The target is the STAS domain-containing protein from Sphingomonadaceae, and the binder is an antibody Fv, with heavy chain HC and light chain LC, each numbered sequentially.

Target sequence: MPIRLFKRKAVLSGEVDVETAETLHAWLIEAPGRTIDLGGCTHIHPACVQVVLASGAPVLALPADADLHGWLAPLFSPD

Starting design, the first current lead: VH: QVQLQQSGAELARPGASVKLSCKATGYTSDFHMMQWVKQRPGQGMEWIGAIFEFFGTTRYTQKFKGKATLTADKSSSTAFMQLRSLASEDSAVYYCARVVFLEFSLTELYWGQGTTLTVSS VL: QAVVTQESALTTSPGETVTLTCRSSTGAGALIYGLNWVQEKPDHLFTGLIGGGNKRNPGVPARFSGSLIGDKAALTITGAQTEDEAIYFCALLRRARLVFGGGTKLTVL

Structure prediction before any mutation:
Amino acid sequence: MPIRLFKRKAVLSGEVDVETAETLHAWLIEAPGRTIDLGGCTHIHPACVQVVLASGAPVLALPADADLHGWLAPLFSPD
Amino acid sequence: QVQLQQSGAELARPGASVKLSCKATGYTSDFHMMQWVKQRPGQGMEWIGAIFEFFGTTRYTQKFKGKATLTADKSSSTAFMQLRSLASEDSAVYYCARVVFLEFSLTELYWGQGTTLTVSS
Amino acid sequence: QAVVTQESALTTSPGETVTLTCRSSTGAGALIYGLNWVQEKPDHLFTGLIGGGNKRNPGVPARFSGSLIGDKAALTITGAQTEDEAIYFCALLRRARLVFGGGTKLTVL
Repeated sequence: MPIRLFKRKAVLSGEVDVETAETLHAWLIEAPGRTIDLGGCTHIHPACVQVVLASGAPVLALPADADLHGWLAPLFSPD
Repeated sequence: QVQLQQSGAELARPGASVKLSCKATGYTSDFHMMQWVKQRPGQGMEWIGAIFEFFGTTRYTQKFKGKATLTADKSSSTAFMQLRSLASEDSAVYYCARVVFLEFSLTELYWGQGTTLTVSS
Repeated sequence: QAVVTQESALTTSPGETVTLTCRSSTGAGALIYGLNWVQEKPDHLFTGLIGGGNKRNPGVPARFSGSLIGDKAALTITGAQTEDEAIYFCALLRRARLVFGGGTKLTVL
């Protein structure tokens, strides 16, 4: 499954499409204090990137793929 | 291609408020955010904040919290910035800039033509 | 807090190749996908040139290209033209904000 939802963490894996972004968005707005793990992603649709970025939720892990990691790291770096 | 049309020049008195607009036209993806930037003569580009129009979520630099309010009207594809309690240091050119997220780790950045704000007594 | 640094000024001549550089205090890892190049011409005319992933924006002349050279992002103008005289900003997209460099004034004589 491209998304697994726990009480306070969402774990995304494989190819993350627009439907997964909608599921993630609905889950993020249900409660504050939720976190996201992108470490298992091999592809991530721009809709999902926007959902994660707009939410402000902490991103606990980034994909291992060098191009994907390079893209996502500046967007989700802690400050 | 995306085009950003900003509202016309503004002349305001100290203490007033102004609401600037930025309308997006042309092909746009659903996956974007609008940035707002201030430029004064001899000073570089100063980031004010951003809005994710679809969600209404906003971000501000600390300096502009309480000064600027970002809103959007999705039905008209228009973003707004209200500046309150205007002072002479608010005289500047204000730009909207759109970040468009594309597949395959690509982005594009588009700019409005700027709105000149003059605050004078 | 990221700091983006650029040359303050460069001079070139029509037909020459010139390279502008930009570096981030956060290191080179963010520059390929997060760094954007913007041209400012007189009367505050801003044009996005190169987006994340070194993608040339639609309509931007092919003489403009983006790359990574060592630890710096580079904007190369191959065969500079007199209308390329402008200020060039790099803008790093980080989190949800643009972090600007100070700009490079390019003179074409």

Every structure and every outcome here is computed, judged from predicted complexes and how well their interfaces score, and nothing is measured.

We begin with p.Ile32Tyr + p.Lys55Asn + p.Arg95Asn, all in LC. Ile32 and Lys55 have no steady contact with the target. Arg95 bonds backbone to backbone with target Pro74, hydrogen-bonds to the backbone of Ser77, and lies against Asp79. The predicted affinity of this variant, set against the current lead, comes out ahead, so all three substitutions carry forward. Asn95 keeps both hydrogen-bonding partners and gives up only Asp79. Perhaps a shorter polar side chain is enough here, but the contacts don't explain the gain.

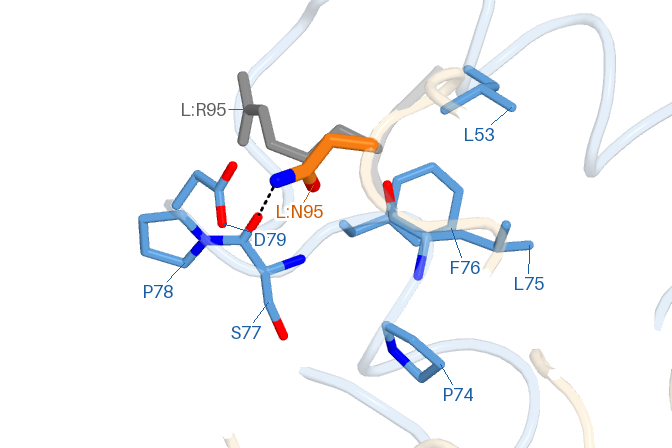
LC p.Arg95Asn, with the old side chain in gray, the new one in orange and target residues, including Pro74, Ser77 and Asp79, in blue. Dashes in these pictures mark polar contacts in a single prediction; a bond that most other predictions lack is treated as absent in the text.

Next, HC p.Phe55Ile + p.Ser105Leu. Phe55 packs against target His25, Gln50, Val51 and Ala54; Ser105 sits on Trp71. The binder with this pair is predicted to underperform the current lead by a wide margin, and the lead stands. Ile55 keeps only Gln50 and Ala54, while Leu105 adds Asp67 and Leu68 to Trp71. A likely reason is that Ile, smaller and without a ring, covers less of the helix surface than Phe does.

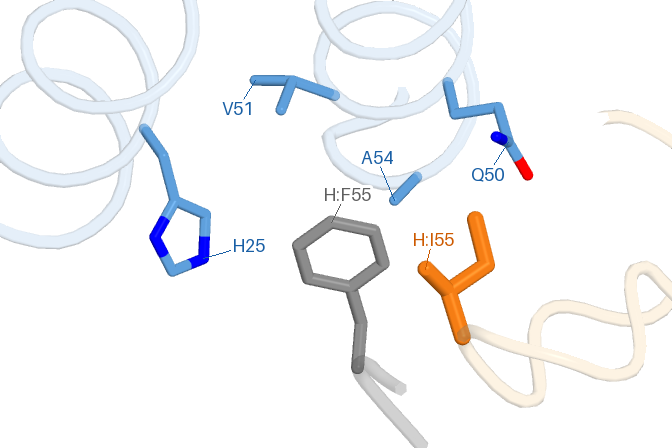
HC p.Phe55Ile beside target His25, Gln50, Val51 and Ala54.

Now HC p.Phe101Tyr + HC p.Ser105Asp + LC p.Ala96Arg. Phe101 packs on target Val49 and Leu75, Ser105 on Trp71, and Ala96 on Leu53. We score the variant, and the predicted verdict is strongly detrimental; the lead is unchanged. The model doesn't settle on a reliable placement, so there are no new contacts to read. My inference is that polar and charged groups suit these largely greasy surroundings poorly, though we can't say which substitution matters most.

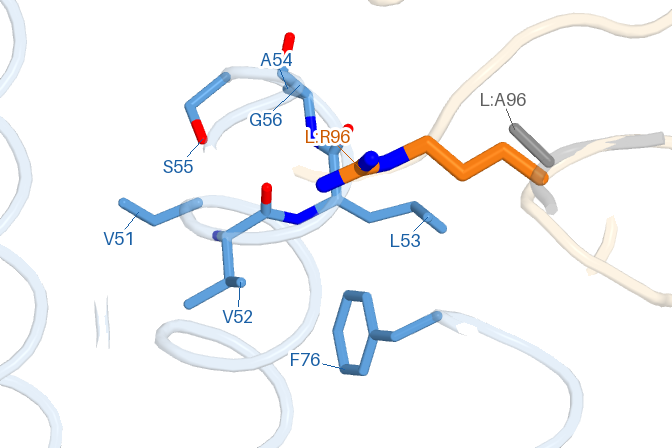
LC p.Ala96Arg laid onto the earlier design's pose, near target Leu53, Ala54 and Phe76.

Then HC p.Leu102Arg + p.Glu103Ile. Leu102 only grazes target Pro46 and Trp71. Glu103 hydrogen-bonds to His43 and packs on His45 and Pro46. The predicted effect on binding, judged against the current lead, is a large reduction, and we keep the lead. Neither new residue holds a steady contact, and nearby HC His32 loses its backbone bond to Gln50. Ile cannot replace the hydrogen bond of Glu's side chain, which probably contributes.

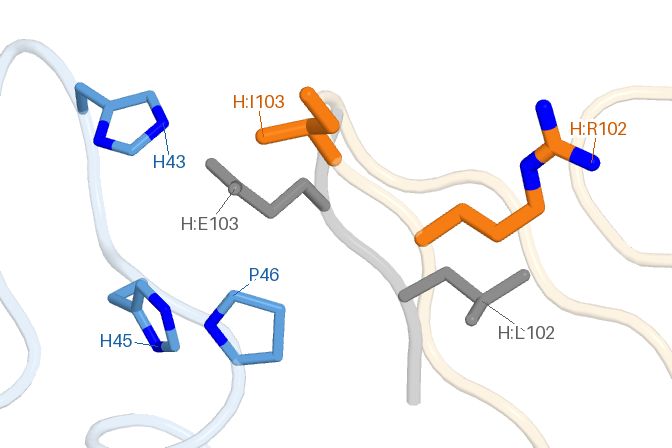
HC p.Leu102Arg and p.Glu103Ile beside target His43, His45 and Pro46.

Consider HC p.Arg59Lys + LC p.Ala96Gly. The Arg59 side chain hydrogen-bonds to the backbone of target Leu53 and Ala54, and Ala96 packs on Leu53. In this variant, predicted recognition of the target is far poorer than in the current lead, which stays in place. Lys59 merely brushes Leu53, and Gly96 has only faint contact with Leu53 and Leu75. Lys keeps the positive charge, so charge alone is apparently not what Arg supplies; its hydrogen bonds look more important.

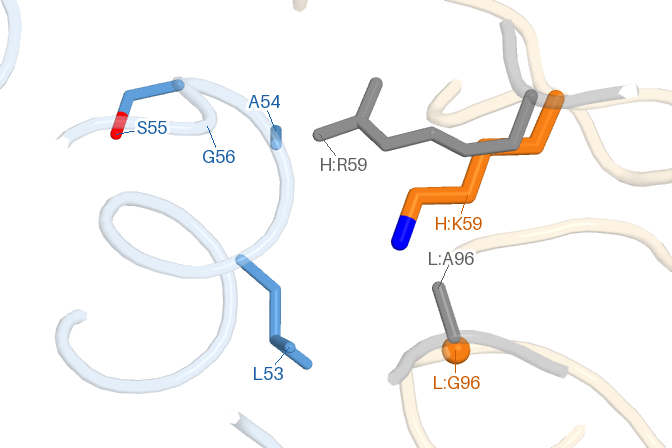
HC p.Arg59Lys and LC p.Ala96Gly around target Leu53 and Ala54.

Back to the first heavy-chain loop, with HC p.Phe31Val + p.Leu102Thr. Phe31 packs on target His45, Pro46 and Ala47, while Leu102 is peripheral. The predicted affinity of this variant, set against the current lead, comes out far behind, so neither substitution is kept. Val31 touches Ala47 and Gln50 and gains a backbone hydrogen bond to Gln50, but it leaves His45 and Pro46. Thr102 grazes only Pro46. The smaller Val probably covers too little surface.

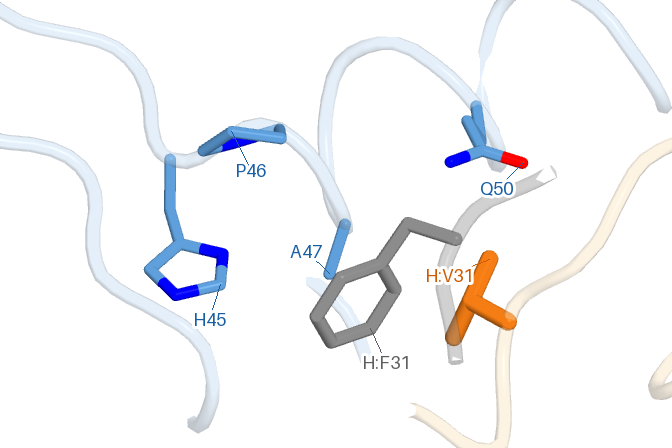
HC p.Phe31Val beside target His45, Pro46, Ala47 and Gln50.

Position 31 again: HC p.Phe31Leu + p.Arg59Tyr + p.Leu102Pro. The old residues are the ones we've met: Phe31 on His45, Pro46 and Ala47, Arg59 bonded to the backbone of Leu53 and Ala54, and Leu102 at the edge. The binder with these three is predicted to underperform the current lead heavily, and the lead remains. Leu31 now packs only on Val51, Tyr59 keeps just the Leu53 bond, and Pro102 touches nothing steadily. Lost aromatic surface and a lost hydrogen bond may both count.

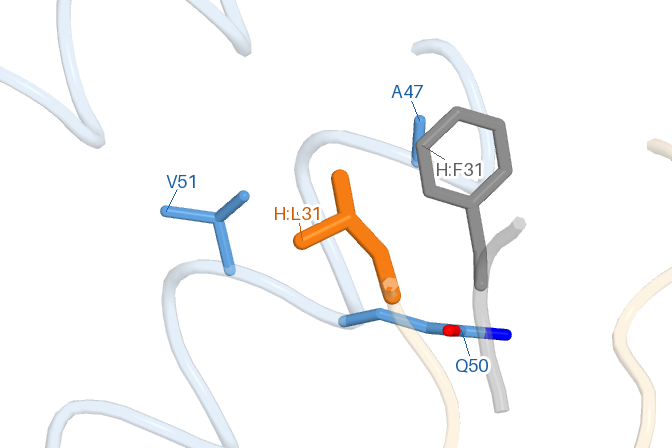
HC p.Phe31Leu near target Ala47, Gln50 and Val51, with the old binder laid onto the new pose.

Over to the light chain, with LC p.Tyr33Gly + p.Arg94Pro + p.Ala96Pro. Tyr33 hydrogen-bonds to target Asp67 and packs on Asp67, Gly70 and Trp71. Arg94 pairs in a salt bridge with Asp79 and hydrogen-bonds to the backbone of Pro78. Ala96 covers Leu53. We score it, and the predicted verdict is severely detrimental; the lead holds. All three replacements make only faint contacts. Gly has no side chain to replace Tyr, and Pro cannot carry Arg's charge, so a loss is unsurprising.

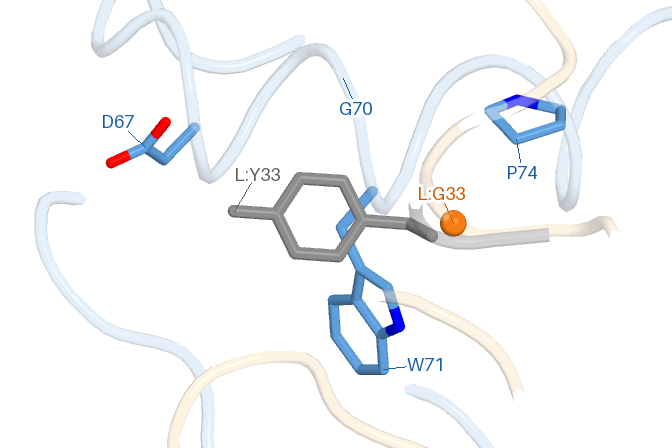
LC p.Tyr33Gly beside target Asp67, Gly70, Trp71 and Pro74.

Here is a gentler change at the same tyrosine: HC p.Phe52Tyr + HC p.Leu102Met + LC p.Tyr33His. Phe52 packs on target Leu53 and Ala54, Leu102 grazes Pro46 and Trp71, and Tyr33 engages Asp67, Gly70 and Trp71. The predicted effect on binding, judged against the current lead, is again a large reduction, and nothing carries over. Yet His33 retains every listed contact of Tyr33, and Met102 matches Leu102. Tyr52 loses Leu53, and HC Phe31 drops His45 and Pro46. Those losses may contribute, but the contacts don't assign blame.

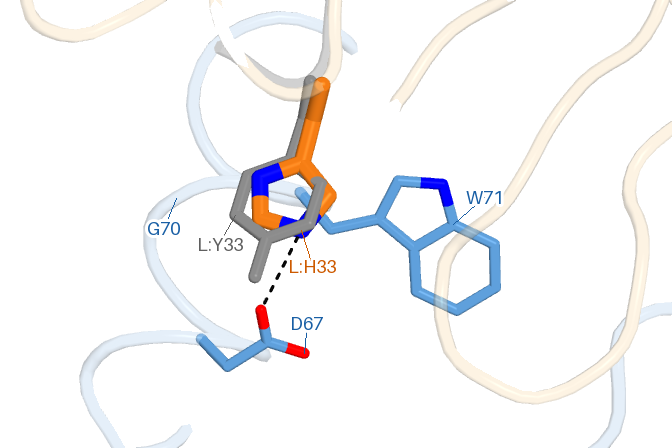
LC p.Tyr33His beside target Asp67, Gly70 and Trp71.

Now HC p.Phe52Asn + p.Phe101Tyr. Phe52 covers target Leu53 and Ala54; Phe101 packs on Val49 and Leu75. In this variant, predicted recognition of the target is far poorer than in the current lead, which we retain. No dependable pose emerges, so the new contacts are unknown. Still, both substitutions add polarity where the target offers mostly nonpolar side chains, and that is a reasonable suspicion.

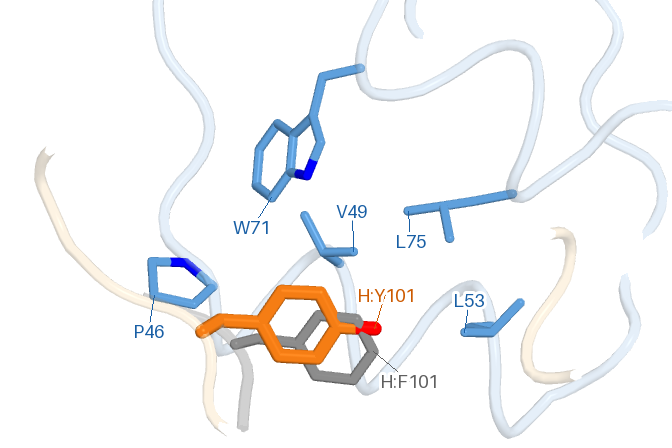
HC p.Phe101Tyr laid onto the earlier design's pose, near target Val49, Trp71 and Leu75.

Return to position 55 with HC p.Phe55Met + LC p.Gly29Pro. Phe55 packs on target His25, Gln50, Val51 and Ala54, while Gly29 has a marginal touch on Gly70. The predicted affinity of this variant, set against the current lead, comes out about even, and the lead is not replaced. Met55 holds His25 and Ala54, Pro29 makes no steady contact, and neighboring HC Phe54 moves onto His25, Gln50 and Val51. That nonpolar compensation may explain the near-tie.

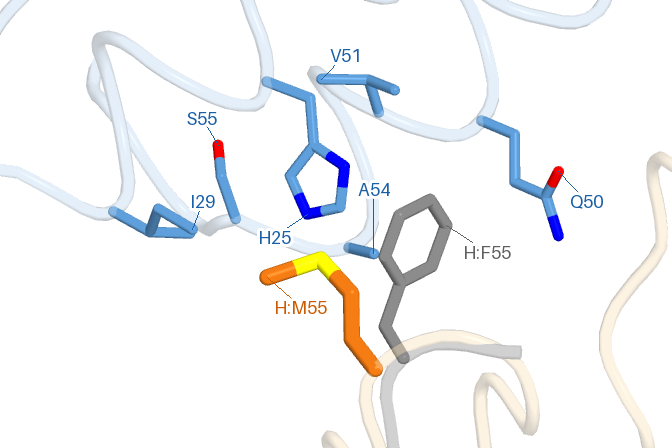
HC p.Phe55Met beside target His25, Gln50, Val51 and Ala54.

Next is LC p.Tyr33Leu + p.Ala96Phe. Tyr33 hydrogen-bonds to target Asp67 and packs around Gly70 and Trp71; Ala96 packs on Leu53. The binder with this pair is predicted to underperform the current lead by far, so the lead is untouched. The model gives no trustworthy placement for either residue. Leu lacks the hydroxyl and ring of Tyr, and Phe is much bulkier than Ala; either could disturb the fit.

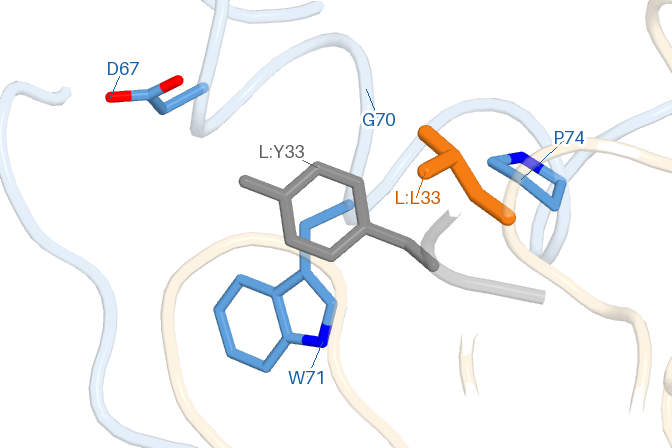
LC p.Tyr33Leu beside target Asp67, Gly70, Trp71 and Pro74.

Then HC p.Phe101Ala + LC p.Leu93His. Phe101 packs on target Val49 and Leu75, and Leu93 also packs on Leu75. We score the variant, and the predicted verdict is heavily detrimental; both old residues stay. Ala101 sits on Pro46 and Gln50 instead, and His93 scarcely reaches Leu75. HC Phe31 also swings from His45 and Pro46 to His25, Gln50 and Val51. Probably the small Ala leaves nonpolar surface uncovered.

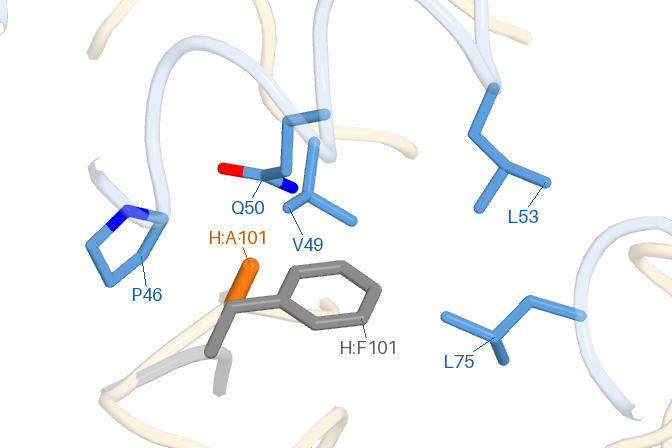
HC p.Phe101Ala near target Pro46, Val49, Gln50 and Leu75.

What about a larger ring? HC p.Phe31Trp + LC p.Gly29Ala + LC p.Leu93Trp. Phe31 covers target His45, Pro46 and Ala47, Gly29 skims Gly70, and Leu93 packs on Leu75. The predicted effect on binding, judged against the current lead, is a large reduction, and the lead stays. Trp31 keeps all its predecessor's contacts and adds Val18 and a backbone bond to Gln50; Trp93 still packs on Leu75. Elsewhere, HC Arg59 loses its bond to Ala54. Bulk may strain the fit, but local contacts don't show it.

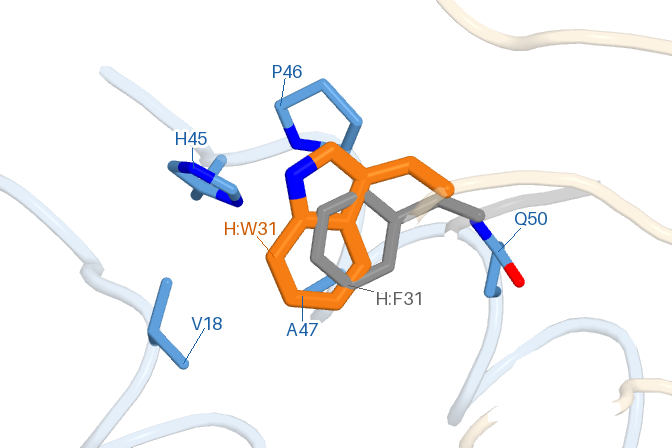
HC p.Phe31Trp beside target Val18, His45, Pro46, Ala47 and Gln50.

Now LC p.Asn95Gln + p.Arg97Phe, starting from the Asn95 we carried forward. Asn95 bonds to target Pro74 and to the backbone of Ser77, and Arg97 lightly touches Asp79. In this variant, predicted recognition of the target is far poorer than in the current lead, so Asn95 and Arg97 remain. Gln95 keeps those bonds and adds Leu75, while Phe97 has no steady contact. Losing a positive charge near Asp79 may hurt, but that seems a thin explanation for so large a drop.

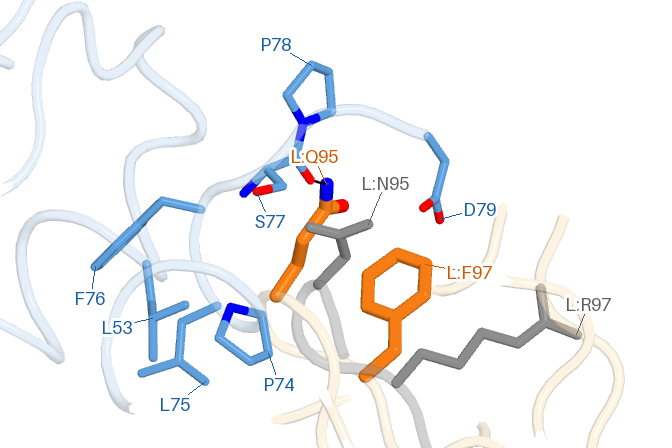
LC p.Asn95Gln and p.Arg97Phe near target Pro74, Leu75, Ser77 and Asp79.

Next, HC p.Phe31Tyr + p.Leu106Ile. Phe31 packs on target His45, Pro46 and Ala47; Leu106 has no steady contact. The predicted affinity of this variant, set against the current lead, comes out ahead, and both substitutions are carried forward. Tyr31 now packs on His25, Ala47, Gln50 and Val51, Ile106 still touches nothing steadily, and HC Phe54 gains His25 and Gln50. Tyr keeps the ring and adds a polar group, which may suit this mixed patch, though the pair was never separated.

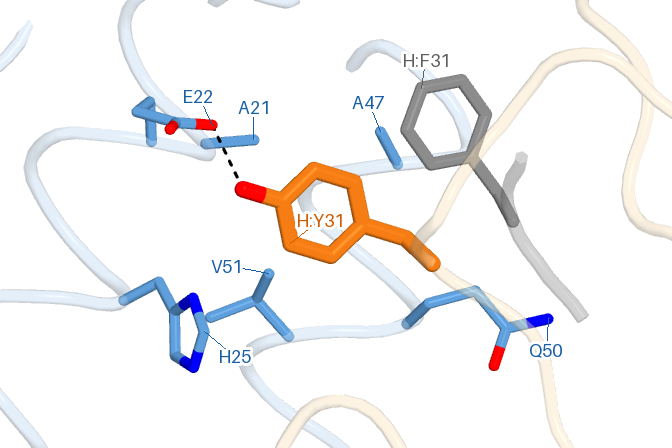
HC p.Phe31Tyr near target His25, Ala47, Gln50 and Val51, with the old binder laid onto the new pose.

Finally, HC p.His32Gly + p.Phe54Gln. His32 barely meets target Gln50. Phe54 makes a backbone hydrogen bond to His25 and packs on His25, Gln50, Val51 and Ala54. The binder with this pair is predicted to outbind the current lead and takes its place. Gly32 makes a backbone hydrogen bond to Gln50, while Gln54 only skims that residue. Tyr31 returns to His45 and Pro46, and Phe55 regains Gln50. Perhaps less bulk at these positions lets the neighbors settle, but we can't divide the credit.

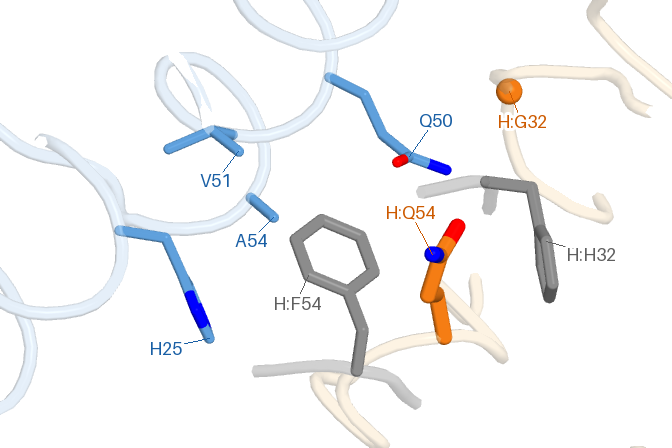
HC p.His32Gly and p.Phe54Gln near target His25, Gln50, Val51 and Ala54.

This variant is the overall best, and it is predicted to be far better than the starting design.

Final design: VH: QVQLQQSGAELARPGASVKLSCKATGYTSDYGMMQWVKQRPGQGMEWIGAIFEQFGTTRYTQKFKGKATLTADKSSSTAFMQLRSLASEDSAVYYCARVVFLEFSITELYWGQGTTLTVSS VL: QAVVTQESALTTSPGETVTLTCRSSTGAGALYYGLNWVQEKPDHLFTGLIGGGNNRNPGVPARFSGSLIGDKAALTITGAQTEDEAIYFCALLRNARLVFGGGTKLTVL

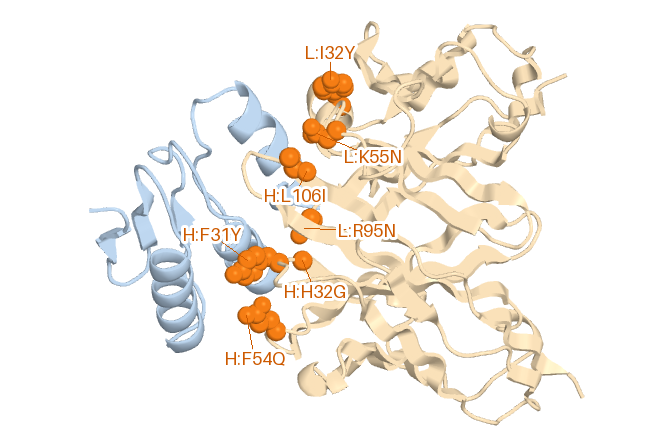
The whole final complex, target in pale blue and binder in pale orange, with side chains that differ from the start as orange spheres.

So what does this target want, as far as the predictions go? They favor a broad, mostly nonpolar heavy-chain surface framed by a few specific polar contacts. Phe52 and Phe101 serve the patch around Leu53, Val49 and Leu75, and every replacement tried there falls in a losing combination. At 55, a large nonpolar side chain is favored: Phe holds, Met in its pair comes out even, and Ile in its pair falls behind. At 31, Tyr is the favored ring, while Val, Leu and Trp all sit in losing variants.

For polar contacts, keep HC Arg59 for the backbone of Leu53 and Ala54, HC Glu103 for His43, LC Tyr33 for Asp67 and Trp71, and LC Arg94 for Asp79. At LC 95, Asn appears in a winning combination and Gln in a losing one. LC Ala96 seems to want to stay small but not vanish, since Gly, Pro, Arg and Phe all accompany losses. LC Leu93 is best left nonpolar and modest in size.

Avoid adding charge around Trp71 and Leu53, or trimming the aromatic residues. Hold all of this with some doubt: substitutions always came in groups, so no single one is proven responsible, and contacts alone sometimes fail to explain the result.